# Nanobody substitutions against Bacillota Complexin-2

The target was a Bacillota protein annotated as Complexin-2, possibly a single domain of it.

Target sequence: MEYKYNPEDYEEVLCEYMTAFYRAYEEKNRLYMSAEMQHLYAETKYAMKEGDITTADREEMLMYFGGLIDD

Starting nanobody (VHH) sequence: EVQLVESGGGLVQPGGSLRLSCAASGFTFSKMYMSWVRQAPGKGLEWIGRISRRGETAYNPSLQSLVTISRDNSKNTLYLQMNSLRAEDTATYYCARSFWPNLDALDYWGQGTTVTVSS

The site was mostly helical, comprising target S34, M37, Q38 and Y41 in one stretch and E59, L62, M63, G66, G67, I69 and D70 in another, followed by D71 in a loop. Residues are numbered sequentially along each chain, not by an antibody scheme. All structures and outcomes here were computed, and none was measured.

## Y33R, F99V and N102T

Carrying Y33R in CDR1 and F99V and N102T in CDR3, the binder was predicted to bind far more weakly than the starting design. Y33 had hydrogen-bonded to target D70 and N102 to target S34, while F99 had rested against target Y41, E59, L62 and M63. The mutant could not be placed reliably, and no single substitution could be blamed.

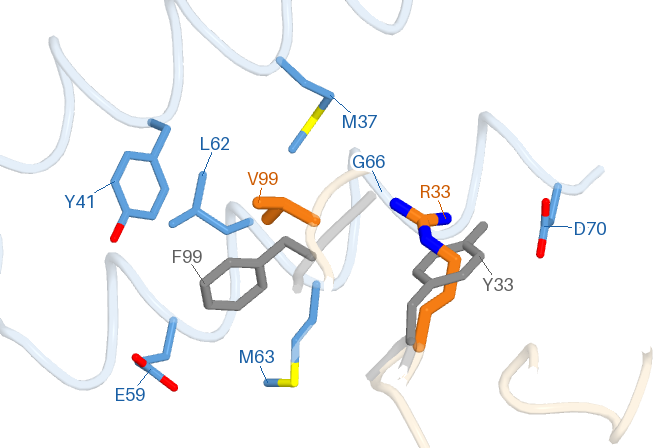
F99V and Y33R on the earlier design's pose near target Y41, M63 and D70, with old side chains gray, new ones orange and target residues blue. The close-ups each come from a single predicted structure, whose polar contacts are dashed; the text goes by what most predictions agree on, which may be fewer bonds.

## R54N, P101H and D104N

R54N in CDR2, with P101H and D104N in CDR3, was predicted to leave binding about unchanged, so the starting design stayed. N54 lost the arginine's hydrogen bond to the target D70 backbone, H101 traded packing on target I69 for a hydrogen bond to S34, and position 104 still grazed target Q38.

Binder R53 moved its hydrogen bond from the backbone of target M63 to that of G66 and gained a salt bridge with D70. Binder N102 and D107 lost their hydrogen bonds, and D107 approached the like-charged target E59. Gains and losses may have cancelled.

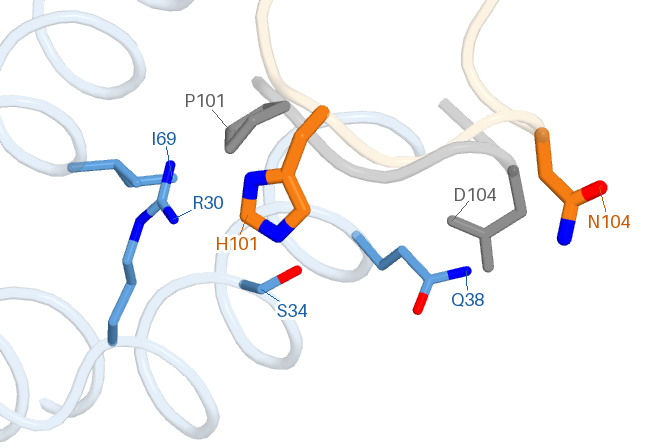
P101H and D104N beside target S34, Q38 and I69.

## R97N, F99T and P101Y

The CDR3 substitutions R97N, F99T and P101Y probably impaired binding, with a large predicted loss against the starting design. They replaced the arginine paired with target E59, the broadly packed phenylalanine and the proline against target I69. No dependable pose showed what the new side chains did.

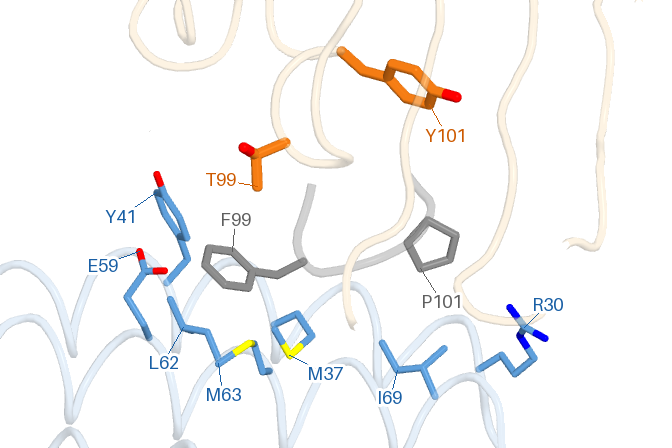
F99T and P101Y on the earlier pose, near target Y41, M63 and I69.

## N102P

Modelled binding after N102P in CDR3 deteriorated sharply from that of the starting design. The hydrogen bond to target S34 became a glancing contact. The R54N, P101H and D104N mutant had lost that bond at no net cost, so proline may also have forced the loop into an unsuitable shape.

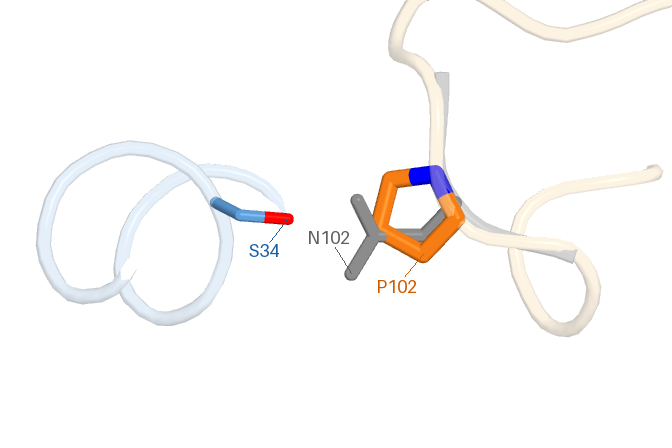
N102P beside target S34.

## F27L and F99I

For F27L in CDR1 with F99I in CDR3, the computed outcome against the starting design was strongly negative. F27 had made no lasting contact, and the mutant's placement was uncertain. Isoleucine is hydrophobic but may not cover the surface that the flat F99 ring did, though an effect of F27L on loop shape could not be excluded.

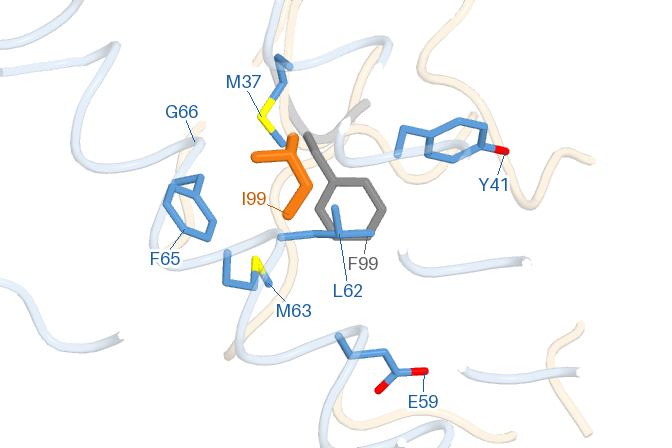
F99I among target Y41, E59, L62 and M63.

## Y33V

Carrying Y33V in CDR1, the binder formed a stronger predicted interaction than the starting design and became the best design so far. Valine only brushed target D70, where tyrosine had packed and hydrogen-bonded. Binder R53 now lay against that aspartate, and binder W100 hydrogen-bonded to target S34.

Meanwhile, binder P101 eased off target I69, and N102 and D107 lost their hydrogen bonds to target S34 and Y41. The smaller side chain may have let the loops settle differently, but the contacts did not clearly explain the gain.

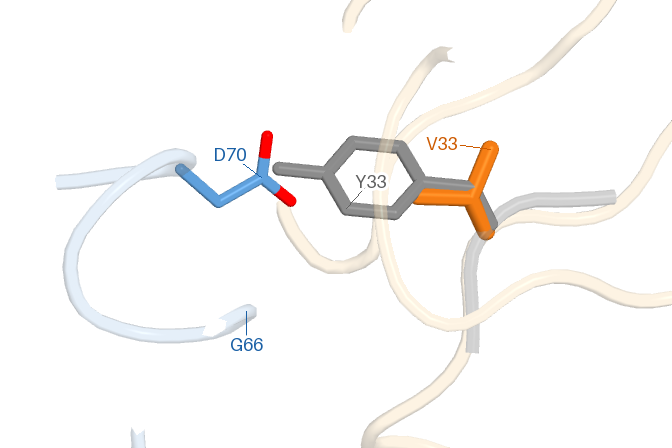
Y33V beside target G66 and D70.

## R53Y, E56S and N102G

R53Y and E56S in CDR2, with N102G in CDR3, were predicted to weaken binding greatly relative to the Y33V design. Y53 kept the packing on target G67 and D70 but lost the hydrogen bonds to M63 and D70. Neither S56 nor G102 held a contact. Binder D107 regained its bond to target Y41, but R97 lost its salt bridge, W100 its hydrogen bond and M32 its packing on target M63.

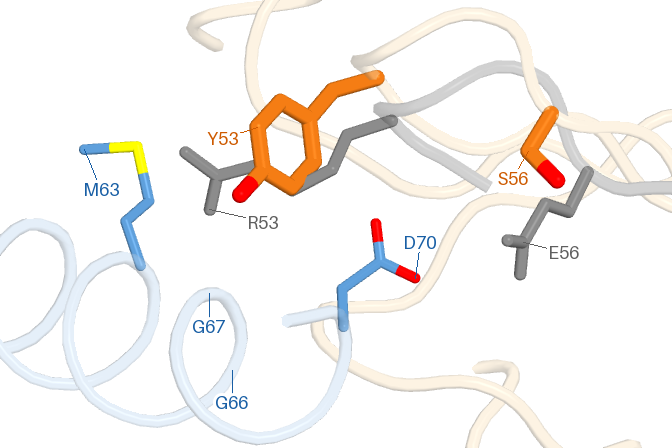
R53Y and E56S with target M63, G66, G67 and D70.

## T28N, K31S and P101R

T28N and K31S in CDR1, with P101R in CDR3, probably impaired binding, falling far below the Y33V design in the prediction. T28 and K31 had both leaned on target M63, while P101 had skimmed target I69 and D70. Poorer cover of the methionine was plausible, but there was no reliable pose to confirm it.

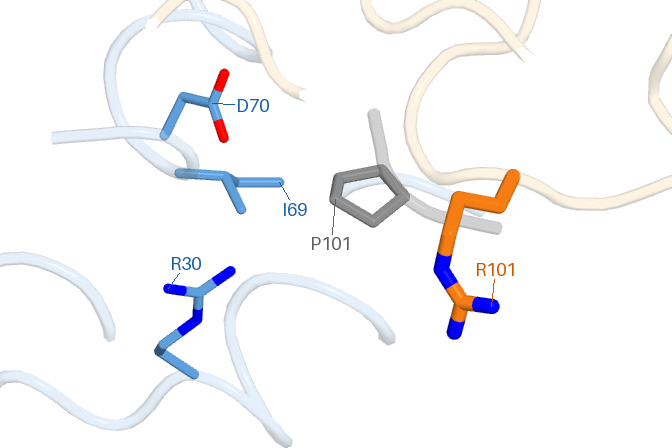
P101R on the earlier pose, near target R30, I69 and D70.

## V33H and R53Y

Predicted binding after V33H in CDR1 and R53Y in CDR2 deteriorated severely from that of the Y33V design. Both positions had bordered target D70, and R53 had also hydrogen-bonded to the target M63 backbone. Two rings may have crowded this spot, although the mutant's position remained unresolved.

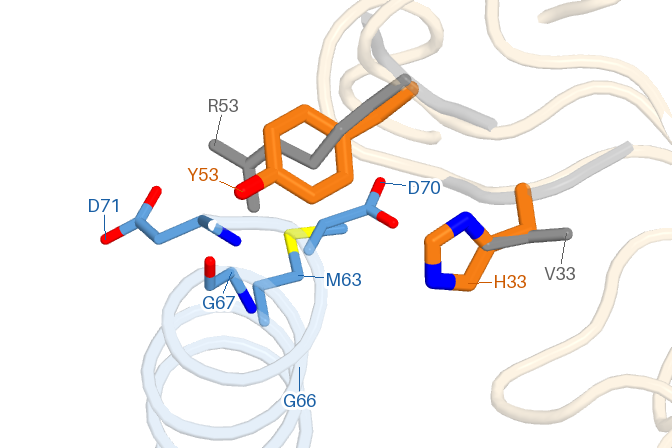
R53Y and V33H on the earlier pose, near target M63, G67 and D70.

## R53Y

For R53Y alone in CDR2, the computed outcome against the Y33V design was strongly negative, with no trustworthy pose. This substitution could therefore have sufficed to sink both earlier mutants containing it. Arginine's flexible, positive side chain presumably suited the backbone carbonyls and acidic D70 of the target better than a neutral ring did.

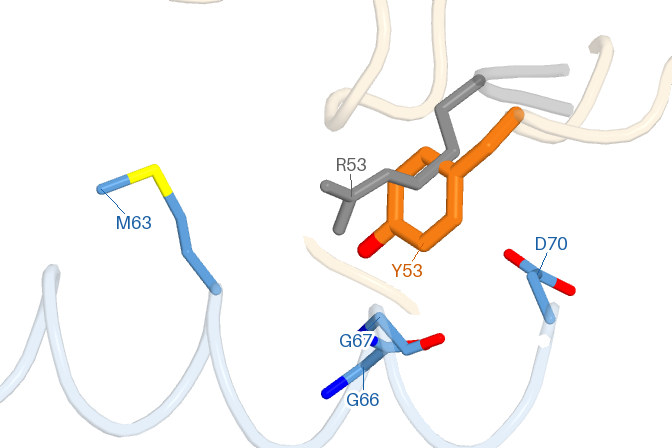
R53Y beside target M63, G66, G67 and D70.

## F27V and N102H

Carrying F27V in CDR1 and N102H in CDR3, the binder formed a weaker predicted interaction than the Y33V design. V27 lost a faint contact with target E59, and H102 merely grazed target S34 and Q38. Binder R97 and F99 both let go of target E59, which may have outweighed the renewed contacts of binder P101 and D107 with target I69 and Y41.

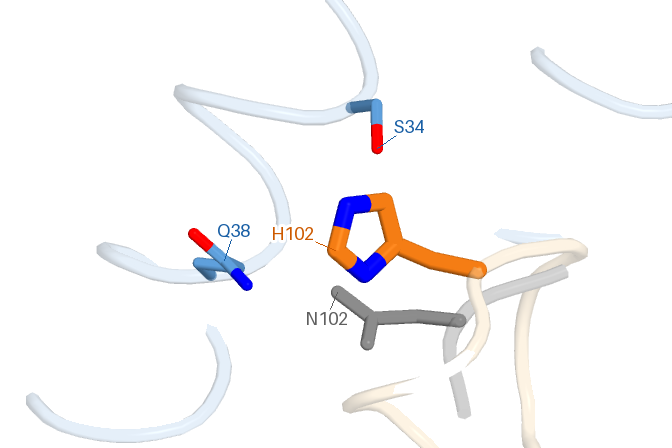
N102H beside target S34 and Q38.

## M32L and A105F

M32L in CDR1 and A105F in CDR3 were predicted to strengthen binding, and joined Y33V in the best design so far. L32 packed against target M63 as methionine had, although binder T28 lost its contact there. Where alanine had scarcely reached target Y41, F105 lay against both Q38 and Y41. That added surface was the likelier cause, but neither substitution was tested alone.

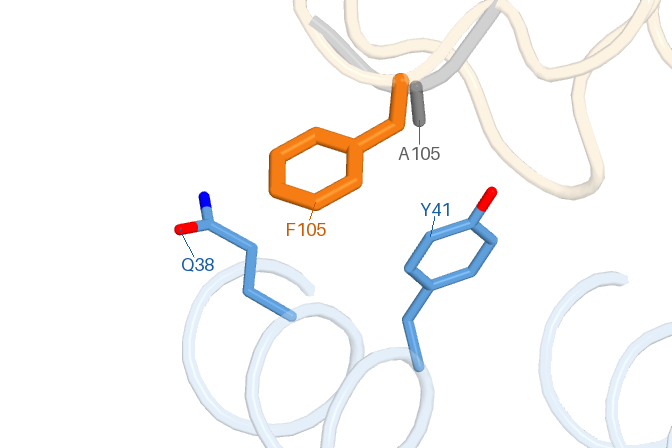
A105F beside target Q38 and Y41.

## K31E and E56S

K31E in CDR1 and E56S in CDR2 probably impaired binding, with a large predicted drop from the best design so far. K31 had packed against target M63, while E56 had shown no stable contact. With no credible pose for the mutant, the contacts left the loss unexplained.

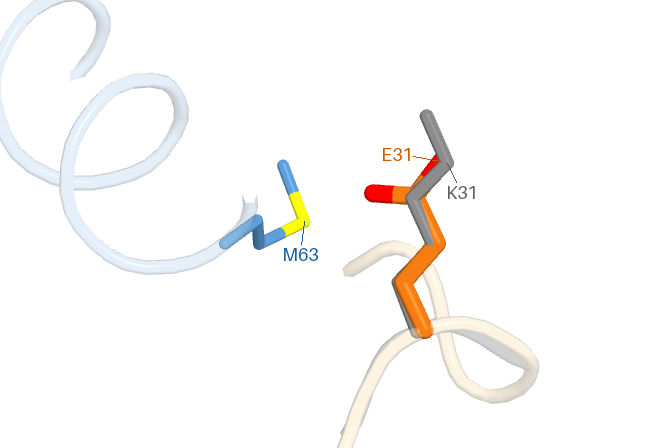
K31E on the earlier pose, near target M63.

## K31E, V33Y and P101D

Modelled binding after K31E and V33Y in CDR1 and P101D in CDR3 improved, making this the best design so far. E31 kept the packing on target M63, the restored Y33 again packed and hydrogen-bonded with target D70, and D101 gave up the proline's faint contacts.

Binder T28 returned to target M63. Binder R53 and R54 gained hydrogen bonds to the backbones of target G66 and D70 respectively, while losing packing on D70 and a salt bridge with D71. K31E had just appeared in a losing mutant, and removing Y33 had once helped, so their effects seemed to depend on the surrounding sequence.

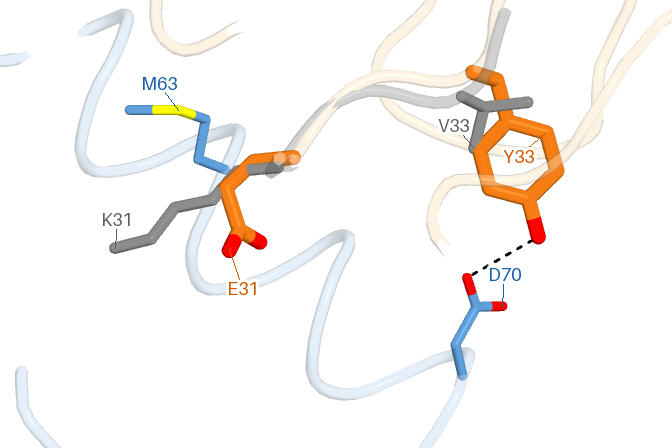
K31E and V33Y beside target M63 and D70.

## F27L, R54N and D107F

For F27L in CDR1, R54N in CDR2 and D107F in CDR3, the computed outcome against the best design so far was strongly negative. R54 had held target D70, and D107 had packed against target Y41 close to E59. Any relief of the repulsion between those acids evidently failed to offset the costs, which the uncertain pose left unassigned.

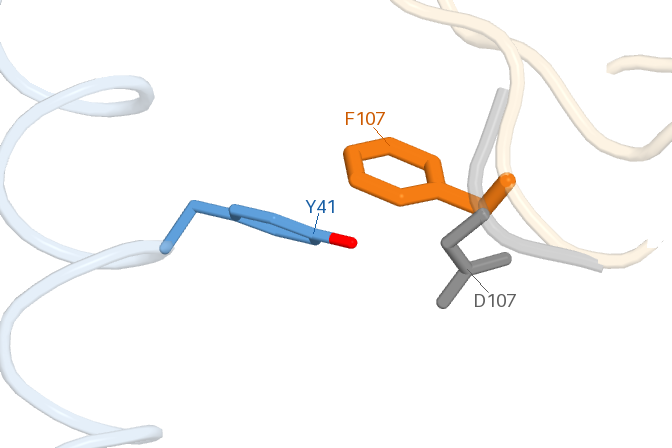
D107F on the earlier pose, near target Y41.

## T28K, R53T and F99E

Carrying T28K in CDR1, R53T in CDR2 and F99E in CDR3, the binder was predicted to bind far more weakly than the best design so far, and had no settled pose. T28 had touched target M63, and R53 had bonded to target G66 and D70. Glutamate at binder position 99 would put a charge against target L62 and M63 and beside E59, a likely but unisolated penalty.

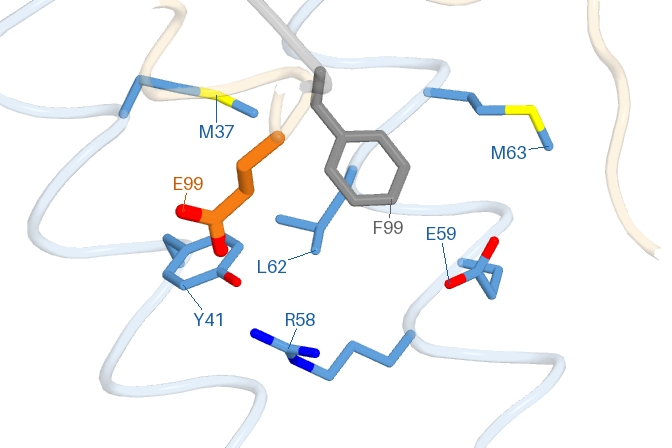
F99E on the earlier pose, near target Y41, E59, L62 and M63.

## The design with K31E, M32L, P101D and A105F

The best design overall carried K31E, M32L, P101D and A105F, with position 33 back to tyrosine. It was predicted to bind far better than the start, and its interface was modelled with confidence.

Final sequence: EVQLVESGGGLVQPGGSLRLSCAASGFTFSELYMSWVRQAPGKGLEWIGRISRRGETAYNPSLQSLVTISRDNSKNTLYLQMNSLRAEDTATYYCARSFWDNLDFLDYWGQGTTVTVSS

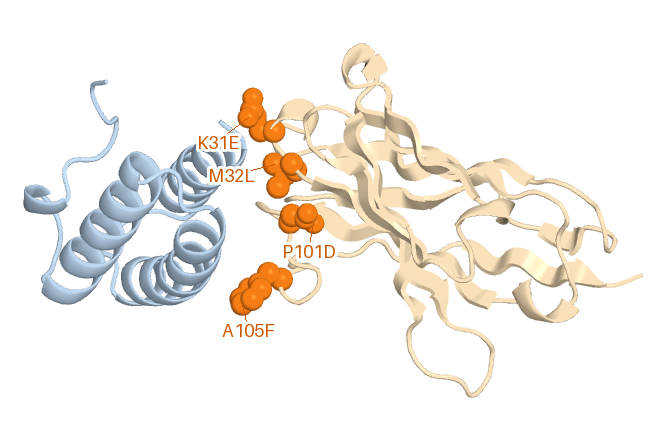
The final complex, with the target pale blue, the binder pale orange and side chains that differ from the start as orange spheres.

The predictions favored an aromatic CDR3, with F99 against target Y41, E59, L62 and M63, and F105 against target Q38 and Y41. Binder W100, never varied, spanned target S34, M37, Q38, Y41 and I69. In CDR1, T28, E31 and L32 supplied packing around target M63.

They also favored arginines facing the target's acids, with R97 at target E59, and R53 and R54 at target D70 and the nearby backbone. Binder position 33 accepted valine or tyrosine, depending on context.

The clearest substitutions to avoid were R53Y and N102P, each predicted to be very damaging alone. Every mutant replacing F99 also fared far worse, though always alongside other changes, so the predictions favored keeping that ring.